# Editing a nanobody against a Pam3 gp18 domain-containing protein

The target was a cyanophage baseplate Pam3 plug gp18 domain-containing protein from Alphaproteobacteria.

Target sequence: MATIIPFNQSPTANFQFEATFDGKSYIVIVTWNLFGQRFYVNIYDTTGVLILSMPMIGSPDTKDISLTAGYFTTKLVYRVKSNNFEVI

Starting nanobody, numbered sequentially along the chain: QVQLQESGGGLVQAGGSLRLSCAASGRTLSIPIMGWFRQAPGKEREFVAAVLWGVGRTYNADSVKGRFTISRDNAKNTVSLQMNSLKPEDTAVYYCAASDNYTSVRGDYDYWGQGTQVTVSS

This is the structural model for those sequences.
């Protein structure tokens, strides 16, 4: 069952949520990177180890471009049209 | 470039409290992560606590969990460390640190303060 997280970026605050990838809990932080002028997705484990940091690449409704590819089998997908994250 | 200035160190009796403060200056952009490290004489520098910008997520070393609380004023780029129930083994030079990028909290930071001495007497 996919978990849906609506993206709601405040101009004054970063967006974060907890998610389970491959059976373990992580913290996902979505930030506006002023240098790159785009959103980045940063994933920490619960002990403060940074697992990955990458641009928030969007997926169309018909394809899954996983932001966790290469790190987890659980997918994290950002749906451009609906403005939601999906944990699959 | 970021400059960090610690304050609030000093001499305190065991069981007492101190509040350290660190002000960041030189840059108008938010700093993704700020933290505290400490180094006792003859020992390696060790992680104490860190806080992530905007989201308020904090991490503490096991040795200070429940006794030390890190907090951050994101609007002012200031971080504080409330140290309660101090023990002689907390005696160290405490360093404020910051990084331009998100990093592992125990990793390398880009900027370091000069340090402030905390001495806990028995």
């Amino acid at each position: 069952m996919a978990t849906i997280i609506p993206f709601n970026q405040s101009p004054t605050a970063n967006f974060q949520f907890e998610a389970t990838f491959d059976g373990k809990s992580y913290i996902v932080i979505v930030t506006w990177n002023l240098f790159g002028q785009r959103f980045y997705v940063n994933i920490y484990d619960t002990t403060g180890v940074l697992i990955l940091s990458m641009p928030m690449i969007g997926s169309p409704d018909t394809k899954d471009i996983s932001l966790t590819a290469g790190y987890f089998t659980t997918k994290l997908v950002y749906r451009v049209k609906s403005n939601n994250f999906e944990v699959i | 470039q970021v400059q960090l200035q610690e304050s609030g160190g000093g001499l305190v009796q065991a069981g007492g409290s101190l509040r350290l403060s660190c002000a960041a200056s030189g840059r108008t952009l938010s700093i993704p992560i700020m933290g505290w490290f400490r180094q006792a004489p003859g020992k390696e520098r060790e992680f104490v606590a860190a806080v992530l910008w905007g989201v308020g997520r904090t991490y503490n070393a096991d040795s200070v969990k429940g006794r030390f609380t890190i907090s951050r004023d994101n609007a002012k780029n200031t971080v504080s460390l409330q140290m309660n129930s101090l023990k002689p083994e907390d005696t160290a030079v405490y360093y404020c640190a910051a990084s331009d990028n998100y990093t592992s909290v125990r990793g390398d930071y880009d900027y370091w303060g000069q340090g402030t001495q905390v001495t806990v007497s028995s």

All structures and binding outcomes here were computed predictions, and none was measured experimentally.

## Round 1: Y102K

With Y102K in CDR3, the complex was predicted to be tighter than with the starting design, the first reference. The binder's tyrosine had hydrogen-bonded to target N14 and rested against target T31, N42 and Y44. Lysine lay against target S53 instead, and the pose shifted.

In CDR1, the backbones of binder I31 and P32 gained hydrogen bonds to target N14 and Q16 respectively, and binder I33 met target Y44. CDR2 gave up contacts with target N14, I29 and Y44. The benefit may therefore have come from reseating the nanobody more than from the lysine's own contact. This variant became the reference.

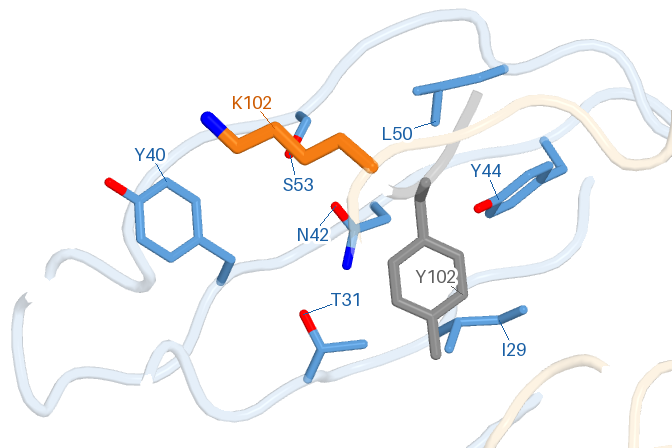
Y102K near target N42, Y44 and S53, with the old side chain in gray, the new one in orange and target residues in blue. In every panel, a dashed line is a polar contact in that particular model; the discussion ignores those that don't recur across predictions.

## Round 2: S30Y, L52F, W53V, Y59L

The predicted effect of S30Y in CDR1 with L52F, W53V and Y59L in CDR2 was an improvement over the reference. Binder F52 kept the leucine's contacts with target I27 and I29 and also reached target Y44, while binder I33 picked up target I29. An aromatic ring plausibly covered this hydrophobic strand surface more fully.

Binder Y30 lay on target T12, whereas serine had touched target A13 and N14. Binder V53 lost the tryptophan's contact with target N14, and binder L59 kept only T47 from the target's T46–G48 loop. No edit could be credited alone, and all four were carried forward.

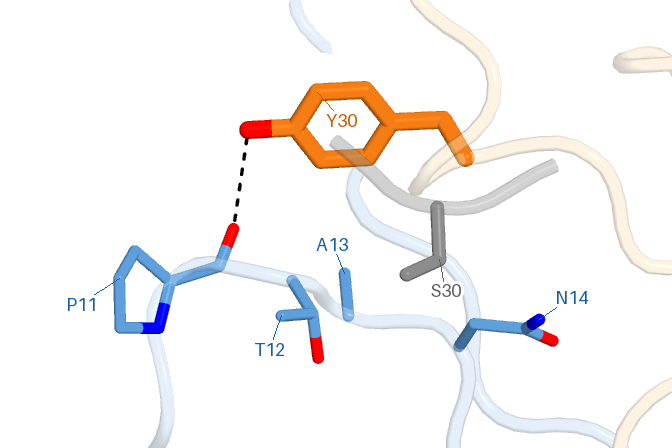
S30Y beside target P11, T12, A13 and N14.

## Round 3: F52W, V53T, G54P

The CDR2 variant F52W, V53T, G54P gave a large loss in predicted affinity. In the reference, binder F52 sat against target I27, I29 and Y44, binder V53 grazed target Q16, and the backbone of binder G54 hydrogen-bonded to that glutamine. The variant could not be placed reliably, leaving no new contacts to inspect. Tryptophan may have been too bulky, or proline, which restricts the backbone and lacks an amide hydrogen, may have distorted the loop. The reference stayed.

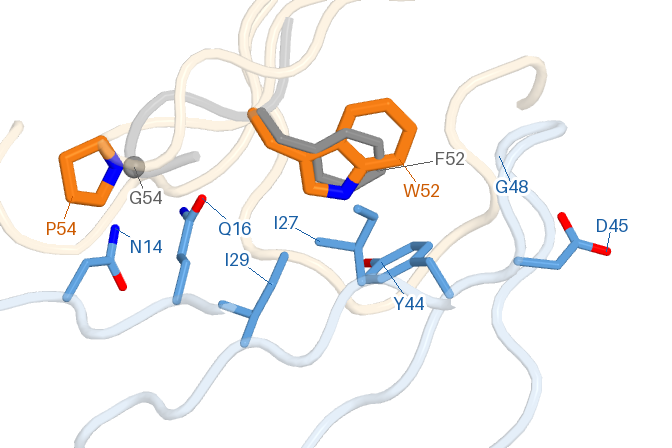
F52W and G54P with target Q16, I27, I29 and Y44.

## Round 4: I31N

The complex bearing I31N in CDR1 was predicted to be about as tight as the reference. Binder I31 had made a backbone hydrogen bond to target N14, which the asparagine only brushed. That bond appeared dispensable, but the edit was not adopted in this round.

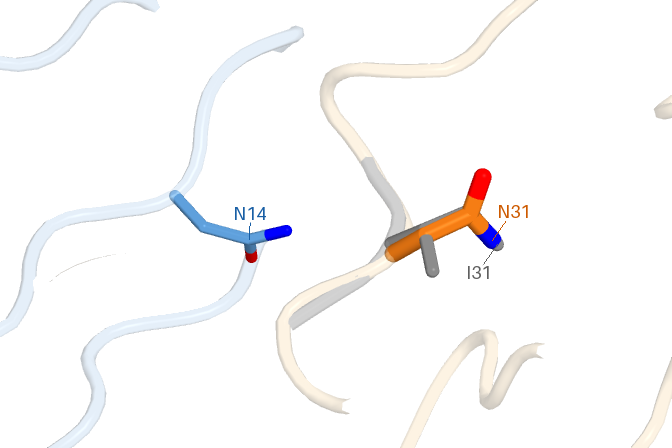
I31N next to target N14.

## Round 5: S104Q

Judged against the reference, the computed effect of S104Q in CDR3 was neutral. Glutamine preserved the serine's hydrogen bond to the backbone of target L50 and also leaned on that residue, while binder V105 gained contact with target Y44. Either polar side chain could evidently supply the bond, and the added contact brought no clear benefit. Serine was retained.

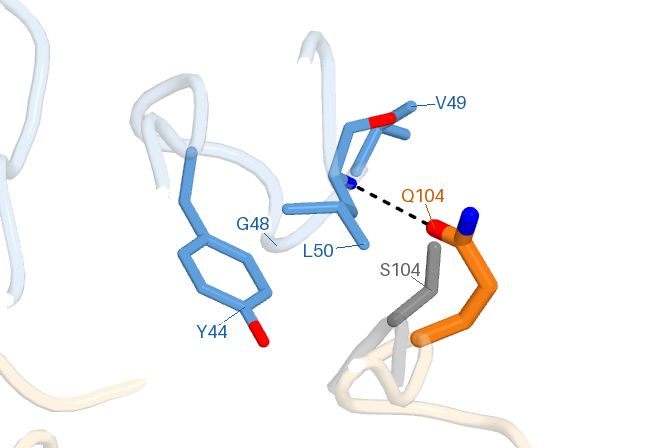
S104Q with target Y44, G48, V49 and L50.

## Round 6: V105I

V105I in CDR3 lowered predicted affinity and was dropped. Valine and isoleucine both lay against target G48 and shared a main-chain hydrogen bond with it, so the contacts did not explain the loss. One possibility was that such a close approach between backbones left little room for a larger side chain.

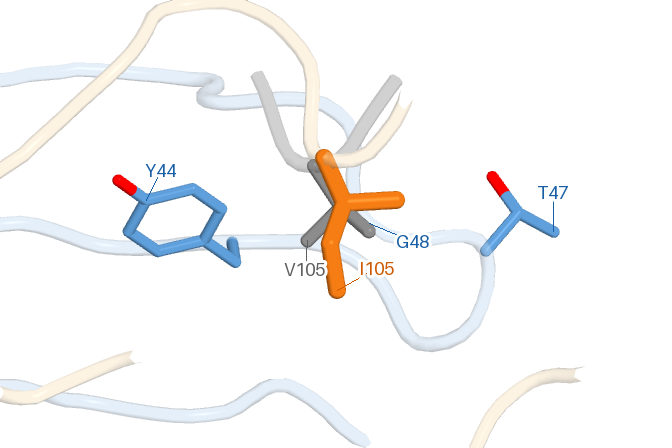
V105I beside target Y44, T47 and G48.

## Round 7: T103R

With T103R in CDR3, modelled binding was essentially no different from the reference. The backbone of binder T103 had bonded to target Y44, whereas that of R103 paired with the backbone of target L50. Binder K102 took over the bond to target Y44 and left target S53, and binder S104 lost its bond to target L50. The loop seemed to have found a comparable way to hold the same target residues. The reference was unchanged.

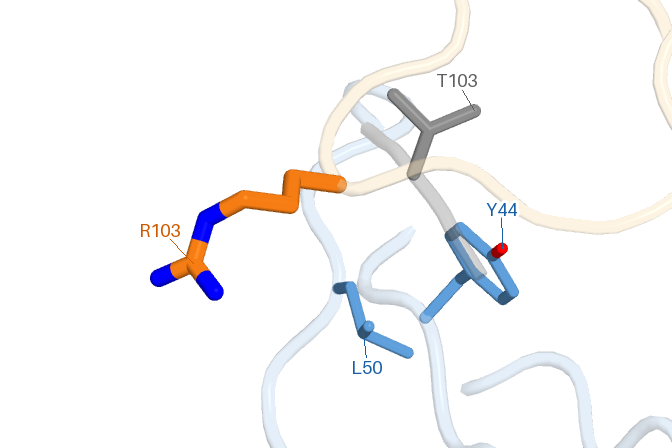
T103R with target Y44 and L50.

## Round 8: P32A, G54N, T103V, R106N

The combined effect of P32A, G54N, T103V and R106N, spread over all three CDRs, was a reduction in predicted binding. Binder A32 and V103 kept their predecessors' contacts. Binder N54 added a hydrogen bond to the backbone of target N14 and settled against target Q16, and the backbone of binder Y30 also bonded to target N14.

However, the shorter N106 lost the arginine's hydrogen bond to the backbone of target T47, and binder I33 came off target I29. Those losses may have outweighed the new polar contacts, which must pay for displacing water. None of the edits was kept.

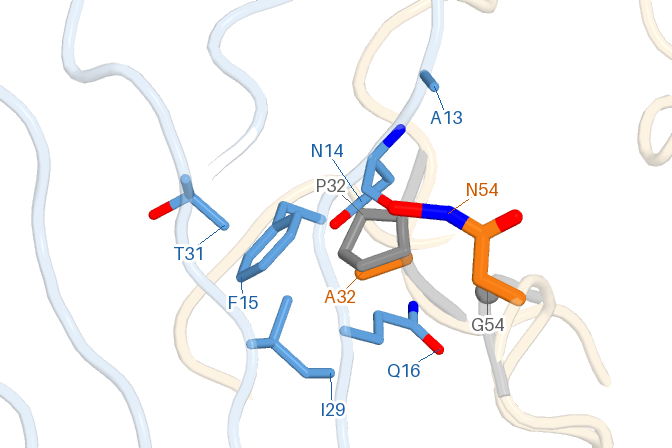
P32A and G54N near target N14, Q16 and I29.

## Round 9: P32W, F52H, G54H, L59H

Combining P32W in CDR1 with F52H, G54H and L59H in CDR2 caused a steep fall in predicted affinity. The original residues had engaged target Q16, I27, I29, Y44 and T47, and no trustworthy binding arrangement emerged without them. Likely problems included bulky rings replacing compact proline and glycine, and a polar histidine facing the hydrophobic patch, but these could not be separated. The reference stood.

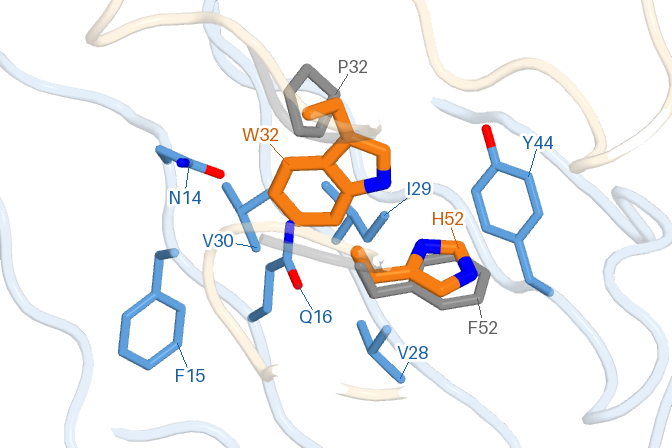
P32W and F52H, laid onto the earlier design's pose, near target Q16, I29 and Y44.

## Round 10: I31N, L59V, K102M

The binder bearing I31N, L59V and K102M, one edit per CDR, was predicted to form a tighter complex than the reference. Binder M102 gave up the lysine's contact with target S53 and bonded through its backbone to target Y44. Binder T103 switched from target Y44 to main-chain pairing with target L50, to which binder S104 no longer bonded. Binder V59 still touched target T47, binder N31 only skimmed target N14, and binder F52 gained target G48.

I31N alone had been neutral, as had a similar CDR3 rearrangement in round 7. That pointed tentatively to methionine, valine or the combination, perhaps through better seating of binder F52. All three edits entered the reference.

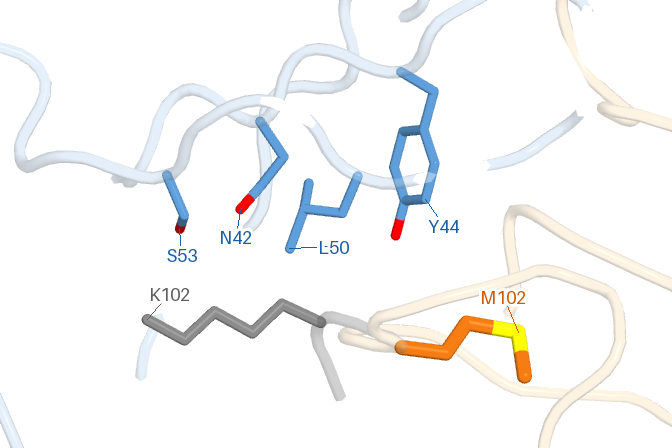
K102M with target N42, Y44, L50 and S53.

## Round 11: P32N, I33V, V59L

Against the new reference, P32N and I33V in CDR1 with V59L in CDR2 reduced computed binding. Binder N32 kept the proline's contacts and added a hydrogen bond to target N14, and binder L59 touched target T47 as valine had. The clearest change was at binder position 33, where isoleucine had reached target I29 and Y44 but valine made no lasting contact. Being one carbon shorter may have cost it that hydrophobic packing. The edits were discarded.

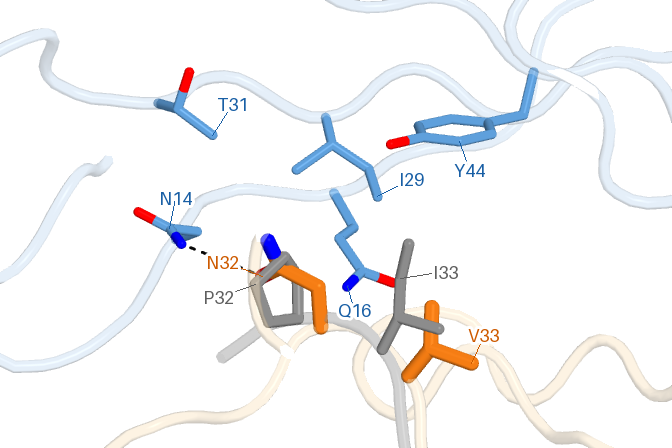
P32N and I33V near target N14, I29 and Y44.

## Round 12: P32N, M102K, S104Q

The variant with P32N in CDR1 and M102K and S104Q in CDR3 lost predicted affinity. Binder N32 held the same target partners as proline, but CDR3 returned to its older arrangement, with K102 on target S53, T103 bonded to target Y44 and Q104 bonded to target L50. Binder F52 lost target G48, and binder L29 lost a backbone hydrogen bond to target N14. Since S104Q had earlier been neutral, the other two edits were the likelier causes. The reference remained.

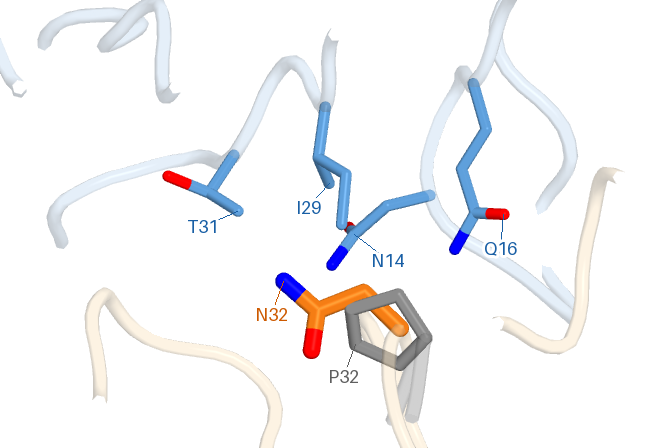
P32N with target N14, Q16, I29 and T31.

## Round 13: I33T, V53I, R106I

With I33T, V53I and R106I, one in each CDR, the complex was predicted to be far looser than the reference. Binder T33 no longer engaged target I29 and Y44, and the side chain of binder I106 could not replace the arginine's hydrogen bond to the backbone of target T47. Binder position 53 stayed marginal to target Q16, while binder L29 lost a bond to target N14. Weakening hydrophobic and polar anchors together plausibly explained the size of the drop. Nothing was carried forward.

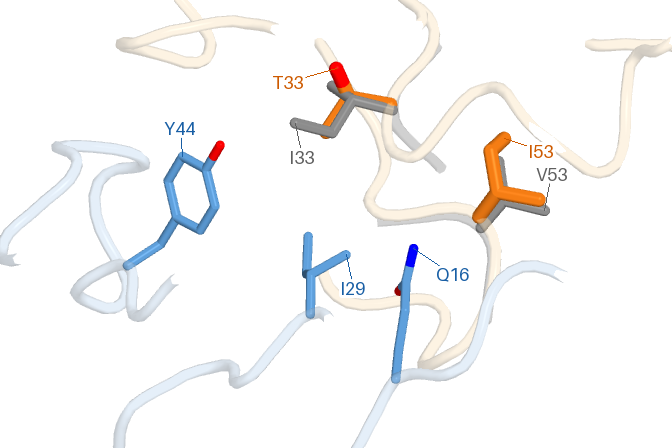
I33T and V53I with target Q16, I29 and Y44.

## Round 14: T103R

The effect of T103R on predicted binding, now beside binder M102 in CDR3, was neutral. Arginine kept the threonine's main-chain pairing with target L50, although binder L29 lost a bond to target N14. This position apparently worked through its backbone, which would explain why such different side chains performed alike. Threonine stayed.

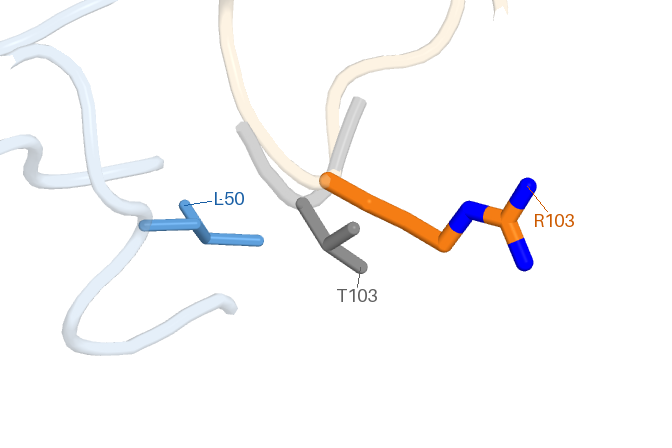
T103R beside target L50.

## Round 15: R27I, Y30T, P32L, N101E

R27I, Y30T and P32L in CDR1, together with N101E in CDR3, gave a loss in predicted affinity. Binder T30 lost the tyrosine's contact with target P11. Binder L32 kept the backbone bond to target Q16 but, unlike proline, did not nestle against target N14 and I29. Binder position 27 had no stable contact either way, and binder E101 only grazed target T31 and Y44.

Binder N31 gained a hydrogen bond to target N14 as binder L29 lost one. Poorer CDR1 packing was a reasonable reading, and the reference was kept.

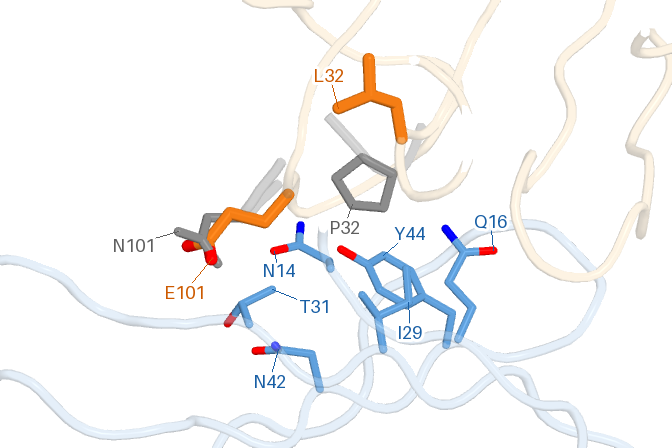
P32L and N101E near target N14, I29, T31 and Y44.

## Round 16: L29F, P32Y, R57S

The complex with L29F and P32Y in CDR1 and R57S in CDR2 was modelled as much looser than the reference. Binder F29 spread from target T12 across S10 to A13, and binder Y32 reached target Y44 but lost the backbone bond to target Q16. Binder S57 replaced the arginine's salt bridge to target E18 with a hydrogen bond.

CDR3 rearranged around target Y44, binder I33 lost target I29, and binder F52 lost target G48. The larger rings may have pushed the central residues out of place while serine removed a useful charge pairing. The edits were set aside.

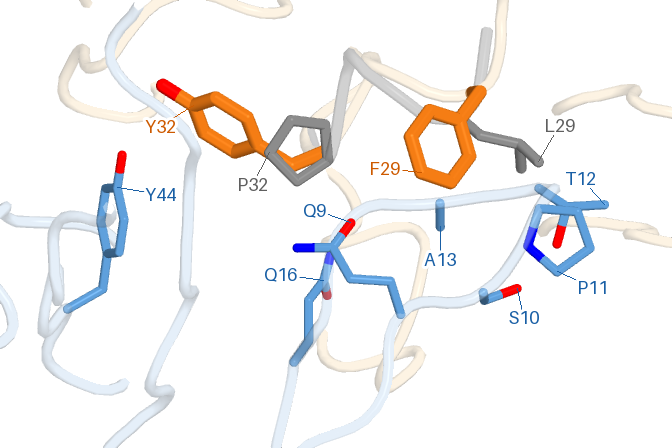
P32Y and L29F with target S10 through A13, Q16 and Y44.

## Round 17: F52L

The effect of F52L in CDR2 was a large reduction in predicted binding. Phenylalanine had spanned target I27, I29, Y44 and G48, and with leucine the nanobody had no dependable placement. This single edit isolated the importance of binder F52 in this background. Leucine had supported a pose in the earliest designs, so the interface had probably come to rely on the broader, flat ring. Phenylalanine was retained.

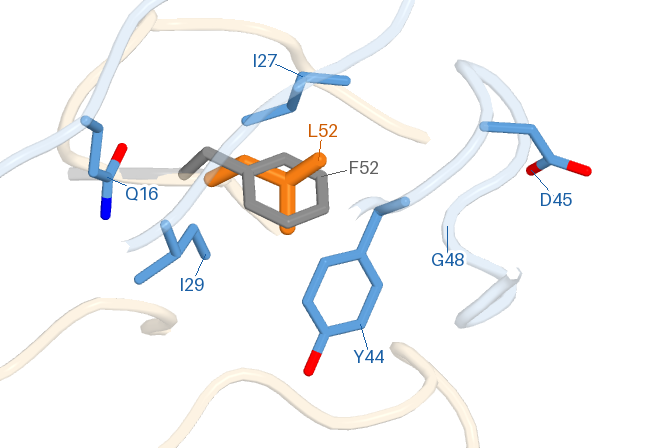
F52L, laid onto the earlier design's pose, with target I27, I29, Y44 and G48.

## The resulting design and what the predictions favored

The best design came from round 10 and was predicted to bind far better than the start, with a confidently modelled interface. Its net edits were S30Y, I31N, L52F, W53V, Y59V and Y102M.

Final sequence: QVQLQESGGGLVQAGGSLRLSCAASGRTLYNPIMGWFRQAPGKEREFVAAVFVGVGRTVNADSVKGRFTISRDNAKNTVSLQMNSLKPEDTAVYYCAASDNMTSVRGDYDYWGQGTQVTVSS

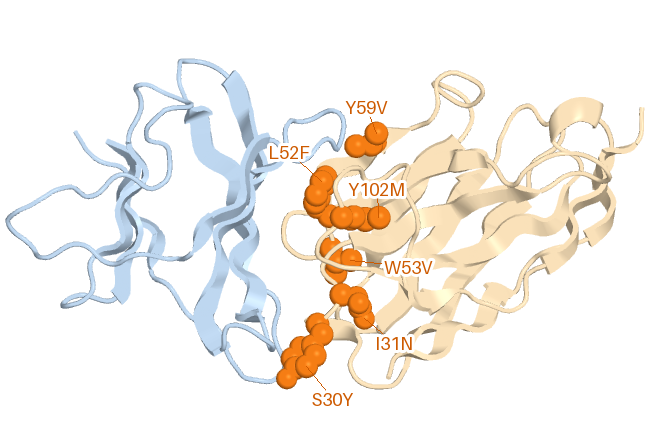
The whole final complex, with the target in pale blue, the binder in pale orange and side chains differing from the start as orange spheres.

The predictions favored well-fitted hydrophobic cover for target I27, I29 and Y44, supplied by binder F52, I33 and P32. The evidence was strongest for phenylalanine at 52. Every variant replacing P32 or I33 also fared worse, though always alongside other edits.

Around that core, they favored backbone hydrogen bonds: binder L29 to target N14, binder P32, G54 and V55 to target Q16, and binder M102, T103 and V105 to target Y44, L50 and G48 respectively. The best design also kept long, basic side chains at binder 57, for target E18, and binder 106, for the backbone of target T47. Binder Y30 and V59 covered target P11 and T47, while binder positions 31, 103 and 104 tolerated the single edits tried.

The predictions argued against leucine at binder 52 and isoleucine at binder 105. Less directly, they disfavored smaller or polar residues at binder 33, replacing binder P32 or G54, and removing either interface arginine. Extra hydrogen bonds or aromatic surface did not rescue variants that disturbed the central packing.